# Mutating a minibinder against a TetR family regulator

The target is a TetR family transcriptional regulator from Pseudonocardiaceae. Its binding site is mostly helical, combining alanines, glycines and leucines with a histidine and several charged residues, chiefly arginines.

Target sequence: MTSPSRREQILAAAAELFAQHGFHGVGIDDIGAAVGVSGPALYRHFRNKDAILGEMLTGISQKLLDGGTARASAAATPADALSELVAFHTDFALGNPALITVQERNLANLRDEDRRQVRALQRRYVEVWVRAIRDAVPGVSEERARACAHAVFGLINSTPHTRYLDRAELTGLLADLALGALHAAR

Starting binder sequence: QTLREAFDDALDAFAKFIREQDEDDEEDQAFLLQGQKRFGFEAARYAVASGGREALLQLLRDFVELAESR

Here is the predicted structure of the unmutated complex.
Amino acid sequence: MTSPSRREQILAAAAELFAQHGFHGVGIDDIGAAVGVSGPALYRHFRNKDAILGEMLTGISQKLLDGGTARASAAATPADALSELVAFHTDFALGNPALITVQERNLANLRDEDRRQVRALQRRYVEVWVRAIRDAVPGVSEERARACAHAVFGLINSTPHTRYLDRAELTGLLADLALGALHAAR
Amino acid sequence: QTLREAFDDALDAFAKFIREQDEDDEEDQAFLLQGQKRFGFEAARYAVASGGREALLQLLRDFVELAESR
């Protein structure tokens, strides 16, 4: 068991603040206050909030790509690969609602080099899904498979709106809906 | 128009948009997100919980019109 590093604590606090107040509505001093460090101490980890956003969004894009690739590669059948991807992405989205919100709203706020890197990682992650969909759903075109992957991301990335379902029930519901939508696309 | 035909039309319109989009254009990125949501949570929600088949048909038709205007 490991505690999050100071750098990870800063990223988590920044994600919450950016999700709540927007990127431009959060100053670096606000982030420092949230984690209990001074501005100068925070500066030792990140030069500015643009660097925070860059590492945040690059980091989640890389985690999704690596985790999705690993699950798809380890699966015994195409249907299992697709089911594992849906479960993986659902678990990520439900566990990280602030990061999903920041990702949806802040690609334009990234520095050019970070935005280019994030988009490249996102494209690769989509292609993991495209391969899994096409293997599991014979006859679907590459272009429809790509549209389906984006549609499933929209389904899964929706923040839960009800308080009367626990996370396990919501995960199951979202997975059932995502798999149904993928099969409907055939 | 059947529900299946409306779904296929909307999915094809979305696929065409994804192929042709400008990743650096903020309006295209906003529309990409809108498309993800219309196919994703909103379409499933309408089909299952609130308006059923008729609501889903209208949502898909509206999406095709919006996508074609891009």

The binder has 70 residues in three helices, so every residue numbered above 100 belongs to the target. All structures and outcomes here are computed predictions, not measurements. Each design is made from, and compared with, the best so far, called the working design.

## 1. Positions 7 and 36

With tyrosine in place of Phe7 and serine in place of Gln36, the binder ranks better. In helix 1, Tyr7 still rests on target Ala184 but leaves Ala185. In helix 2, Ser36 touches target His150 without glutamine's hydrogen bond. The binder shifts, bringing its Lys37 against Gly154. Neither mutation can be credited alone, and both are kept.

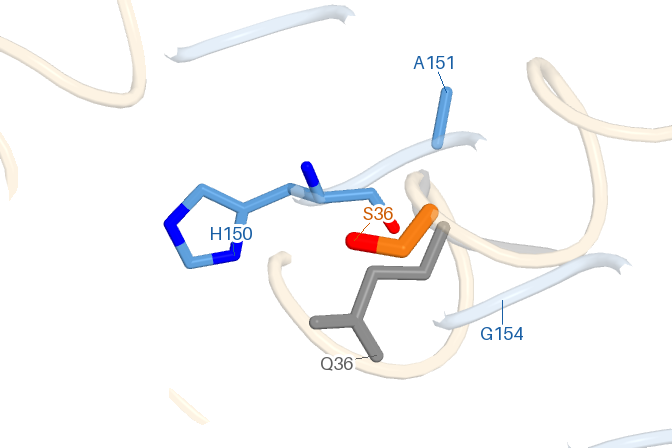
Serine (orange) in place of Gln36 (gray), with target His150, Ala151 and Gly154 (blue). Here and below, any dashes link polar atoms that lie close in one sampled model; the text goes by what most predictions agree on, which may be fewer bonds.

## 2. Position 40

Methionine in place of Gly40 makes binding far less likely, by the model. This helix 2 glycine only grazes target Ala151 and Leu155, and the mutant cannot be placed reliably. There is probably no room for a long side chain.

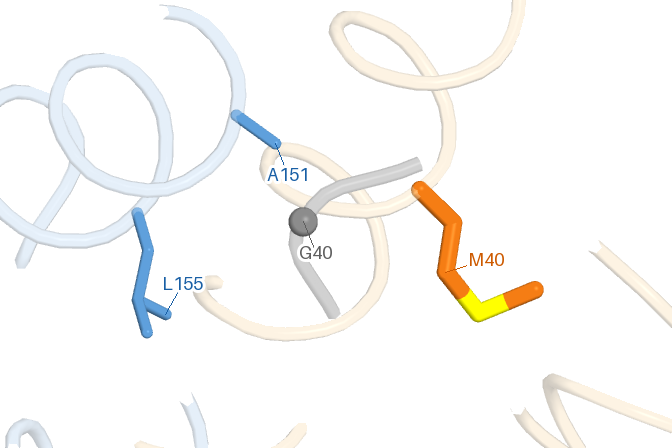
Methionine in place of Gly40, with target Ala151 and Leu155.

## 3. Positions 21 and 43

Arginine in place of Gln21, together with serine in place of Ala43, comes out ahead in the prediction. Loop position 21 makes no lasting contact either way, and position 43 in helix 2 still just brushes target Ala181. As the binder resettles, its Tyr7 gains a hydrogen bond to the Ala185 backbone and its Leu11 leaves Cys148. Both mutations carry forward, their separate effects unknown.

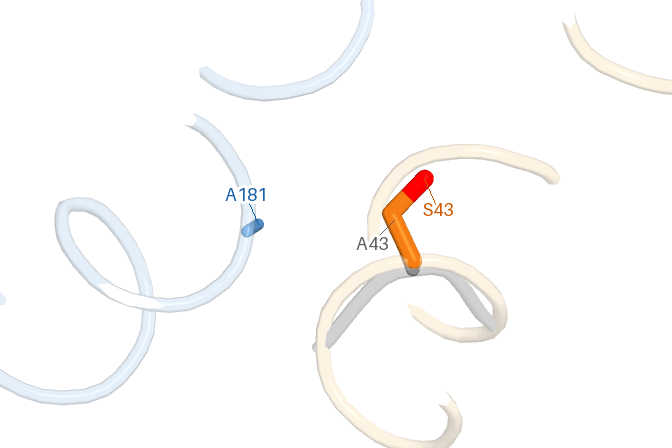
Serine in place of Ala43, with target Ala181.

## 4. Position 23

Predicted affinity falls with aspartate in place of Glu23. This loop residue keeps its salt bridge to target Arg123 and still touches Arg119, but loses its backbone hydrogen bond to the latter. Tyr7's hydrogen bond also goes. The shorter acid may pull the loop out of position to reach its partner.

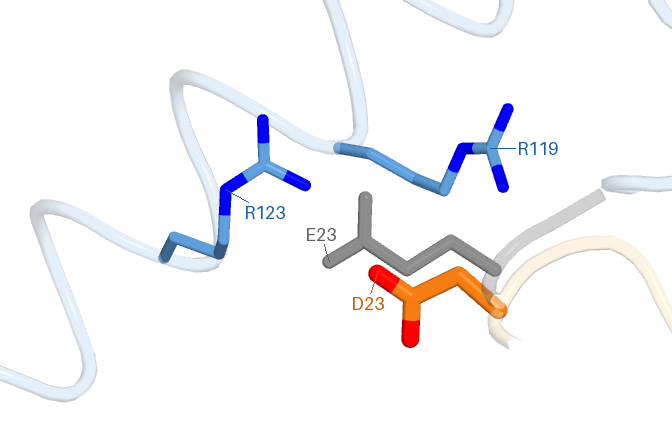
Aspartate in place of Glu23, with target Arg119 and Arg123.

## 5. Position 38

Glutamate in place of Arg38 ranks far worse. Neither side chain steadily touches the target from this helix 2 position, yet the binder moves. Its Arg4 and Tyr7 lose hydrogen bonds to the backbone of Ala184 and Ala185, although Asp24 gains a salt bridge to Arg123. The charge reversal presumably acts indirectly.

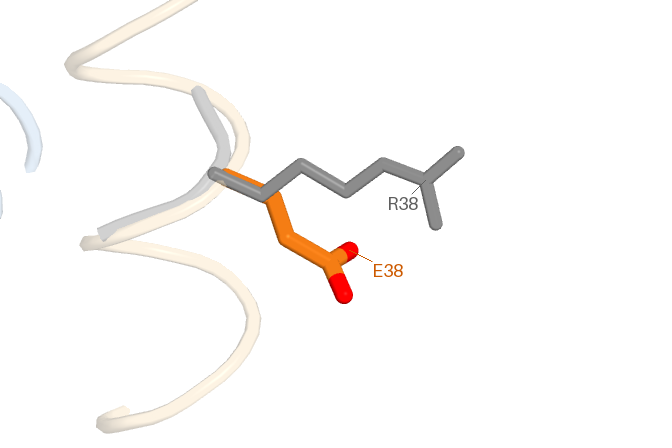
Glutamate in place of Arg38, with no target residue close enough to draw.

## 6. Position 40

With leucine in place of Gly40, predicted affinity falls sharply. Glycine's light contact with target Ala151 and Leu155 gives way to an uncertain binding arrangement. Like methionine, leucine suits a nonpolar surface chemically, so bulk is the likely problem.

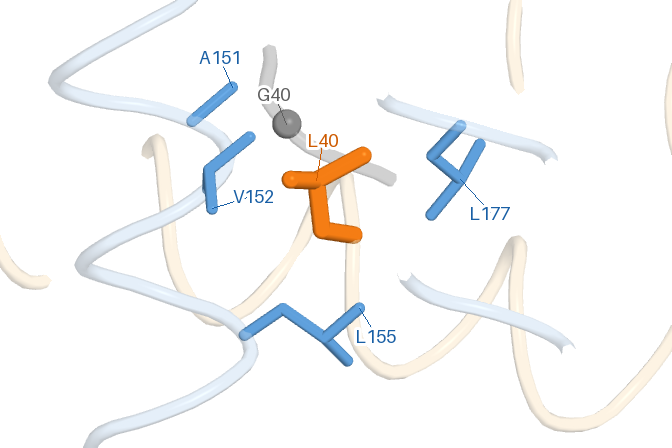
Leucine in place of Gly40, with target Ala151, Val152, Leu155 and Leu177.

## 7. Positions 7 and 62

Valine in place of Tyr7 and tyrosine in place of Asp62 leave the design far behind in the prediction. No dependable complex emerges. Tyr7 had covered target Ala184 and Ala185, whereas Asp62 in helix 3 had no regular partner. That makes valine the likelier cause, though the pair cannot prove it.

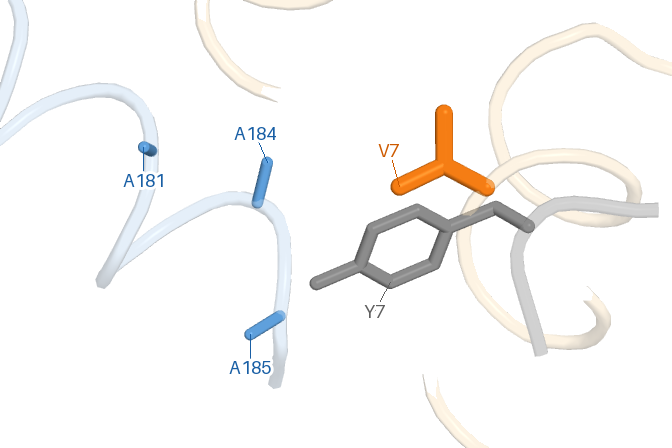
Valine in place of Tyr7, with target Ala181, Ala184 and Ala185.

## 8. Position 7

Leucine in place of Tyr7 ranks far worse. The model cannot seat the binder with confidence once the ring over target Ala184 and Ala185 is gone. Phenylalanine supported a complex without a hydroxyl, so the broad aromatic face probably matters more than tyrosine's hydrogen bond.

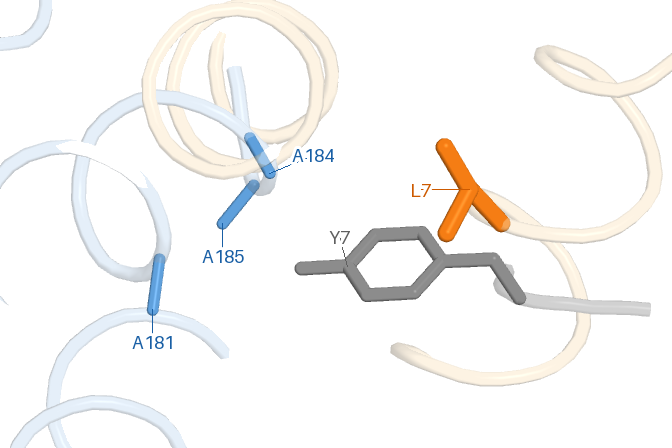
Leucine in place of Tyr7, overlaid on the working design's pose, with target Ala181, Ala184 and Ala185.

## 9. Position 53

Predicted affinity rises with aspartate in place of Arg53. Neither loop residue holds a target contact, but binder Phe63 now meets Leu173, and Leu66 meets Pro160. The altered loop may help helix 3 settle against the target. Asp53 joins the working design.

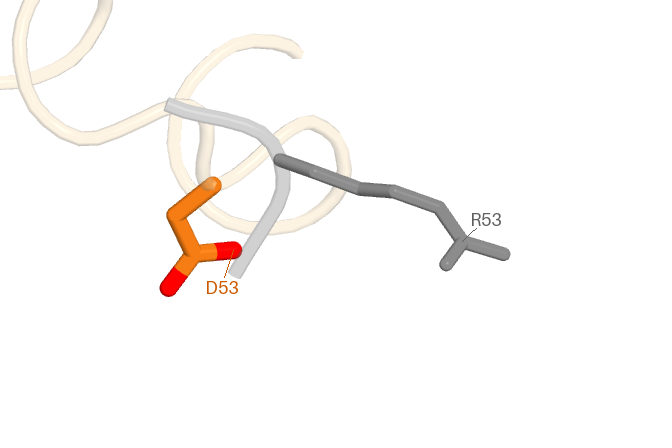
Aspartate in place of Arg53, with the previous binder overlaid on the new pose and no target residue near enough to draw.

## 10. Position 36

Aspartate in place of Ser36 gives a design much less likely to bind, by the model. Serine lies lightly against target His150, Ala151, Gly154 and Leu155, while the mutant has no reliable placement. Burying a charge on this largely nonpolar patch is probably costly.

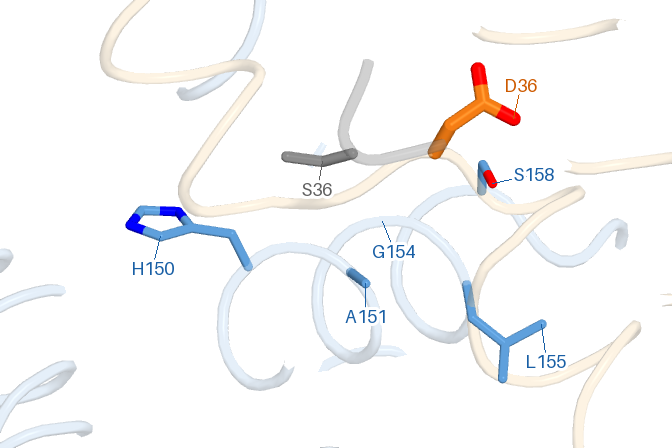
Aspartate in place of Ser36, overlaid on the working design's pose, with target His150, Ala151, Gly154, Leu155 and Ser158.

## 11. Positions 7 and 18

The design with leucine in place of Tyr7 and alanine in place of Ile18 ranks far worse. It lacks both the ring and the helix 1 side chain that lay against target Arg146, Ala147 and His150, and yields no trustworthy complex. Leu7 did that alone, so alanine's cost is unknown.

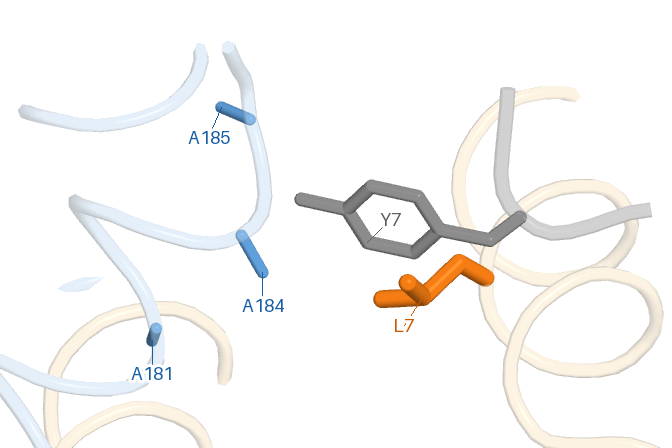
Leucine in place of Tyr7, superimposed on the working design's pose, with target Ala181, Ala184 and Ala185.

## 12. Position 23

Glutamine in place of Glu23 comes out behind in the prediction. The backbone hydrogen bond to target Arg119 survives, but the neutral amide loses the packing and salt bridge with Arg123, which pairs with binder Asp24 instead. Tyr7's hydrogen bond disappears too. Taken with the aspartate result, this suggests that both charge and reach matter.

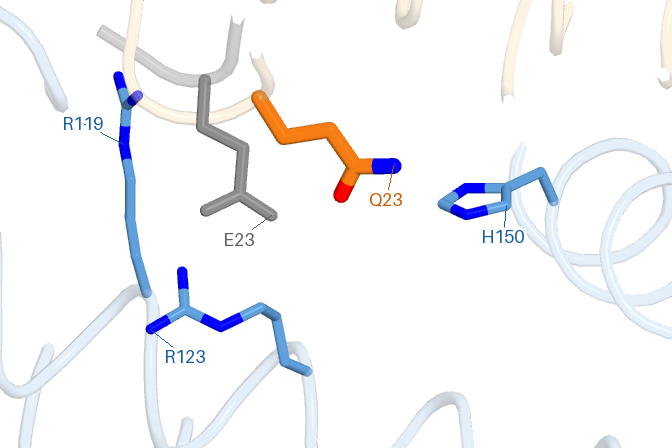
Glutamine in place of Glu23, with target Arg119, Arg123 and His150.

## 13. Positions 21 and 36

With leucine in place of Arg21 and tyrosine in place of Ser36, predicted affinity falls steeply. Both original residues skim target His150, and the mutant's position is uncertain. Tyrosine may crowd the interface, but leucine could share the blame.

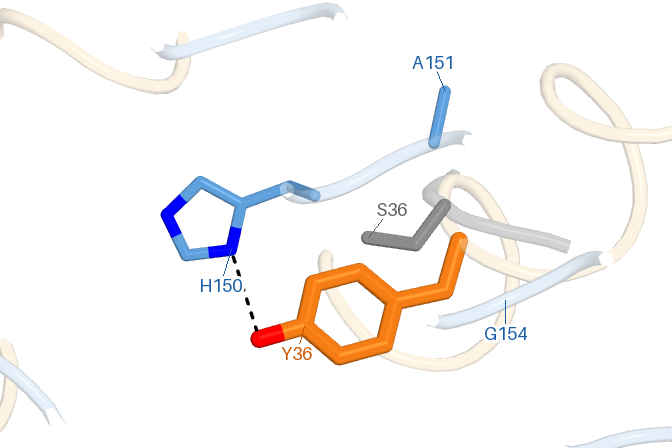
Tyrosine in place of Ser36, with target His150, Ala151 and Gly154.

## 14. Position 36

Methionine in place of Ser36 ranks far worse. It presses against target His150, Phe153 and Gly154, where serine made only light contact, and binder Leu11 regains Cys148. However, Leu32 leaves His150, Phe63 leaves Leu173 and Tyr7 loses its hydrogen bond. Extra local packing seems to come at the expense of the wider fit.

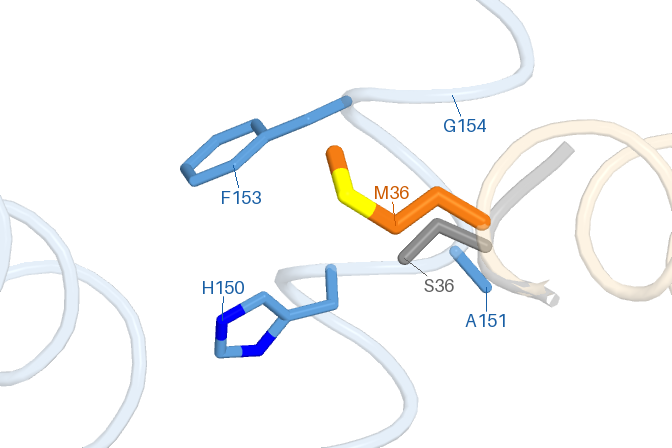
Methionine in place of Ser36, with target His150, Ala151, Phe153 and Gly154.

## 15. Position 60

Phenylalanine in place of Leu60 leaves predicted affinity about unchanged. Either hydrophobic side chain reaches target Leu177 from helix 3. New contacts of binder Phe63 with Leu155 and Leu66 with Thr162 bring no clear benefit, so Leu60 stays.

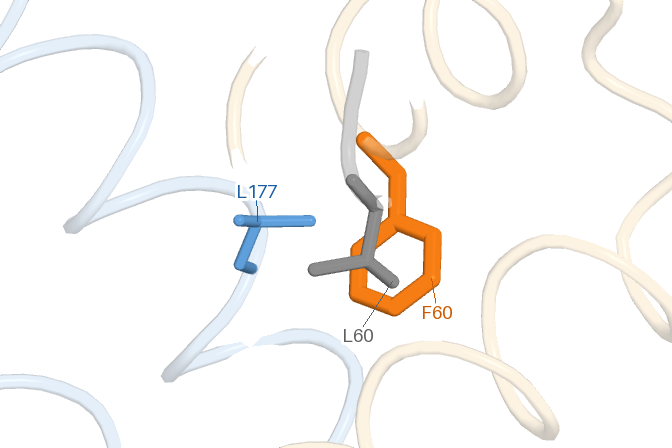
Phenylalanine in place of Leu60, with target Leu177.

## 16. Positions 12 and 37

Glutamate in place of Asp12 and isoleucine in place of Lys37 make binding less likely, by the model. Despite keeping its charge, position 12 loses its salt bridge to target Arg144. Position 37 keeps Gly154 but leaves Ser158, and contacts elsewhere lapse, including Tyr7's hydrogen bond. Either mutation could be responsible.

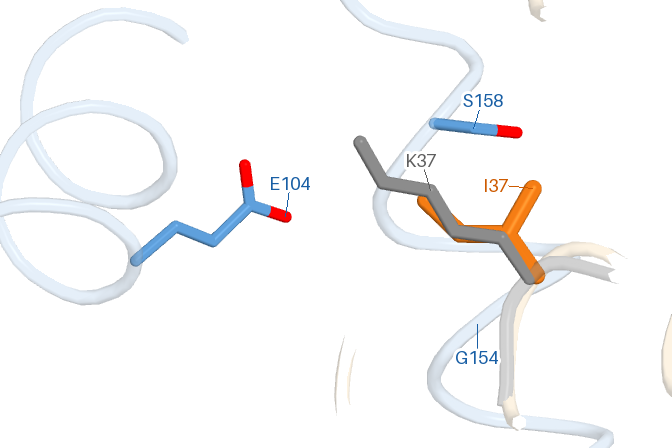
Isoleucine in place of Lys37, with target Glu104, Gly154 and Ser158.

## 17. Position 42

Leucine in place of Glu42 comes out far ahead in the prediction and is kept. Neither residue steadily touches the target. Binder Glu23 moves its packing from Arg123 to Arg119, while Glu26 leaves Ala108 and Leu59 leaves Leu173. These contacts do not explain the gain; leucine may stabilize helix 2 or the binder's fold.

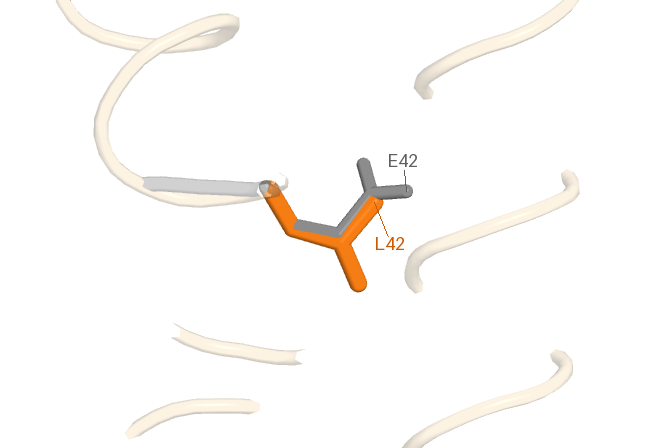
Leucine in place of Glu42, with no target residue close enough to draw.

## What the predictions favor

Design 17 is the best overall and ranks far better than the start, with a confidently predicted interface. It carries Tyr7, Arg21, Ser36, Leu42, Ser43 and Asp53.

Final binder sequence: QTLREAYDDALDAFAKFIRERDEDDEEDQAFLLQGSKRFGFLSARYAVASGGDEALLQLLRDFVELAESR

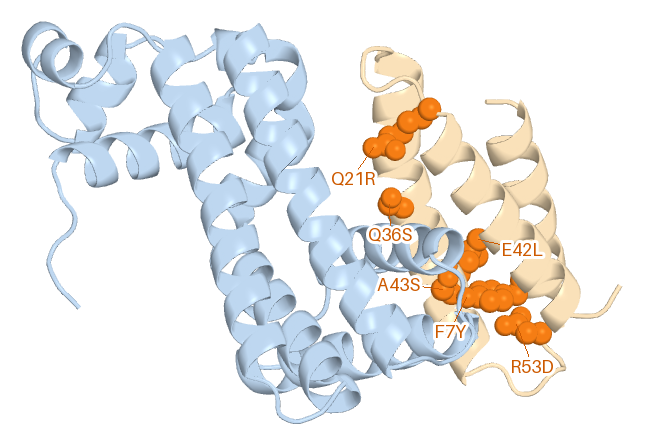
The final complex, with the target pale blue, the binder pale orange and side chains changed from the start as orange spheres.

Along binder helix 1, the predictions favor an aromatic residue at position 7 over target Ala184 and Ala185. Hydrophobic Leu11, Phe14 and Ile18 extend this face, while Asp8 and Asp12 pair with target Arg144, and Arg19 with Glu143, though none of these is tested alone. In the following loop, glutamate at 23 suits target Arg119 and Arg123 better than a shorter or neutral substitute.

Along helix 2, they favor glycine at 40 and a small, neutral, polar residue at 36, where serine finally hydrogen-bonds to the target His150 backbone. Binder Phe39 and Phe41 supply packing, and Lys37 pairs with target Glu104. Away from direct contact, Arg38, Leu42 and Asp53 are preferred.

The predictions argue against bulk at 40, an aliphatic residue at 7, an acid or large hydrophobe at 36, and charge reversal at 38.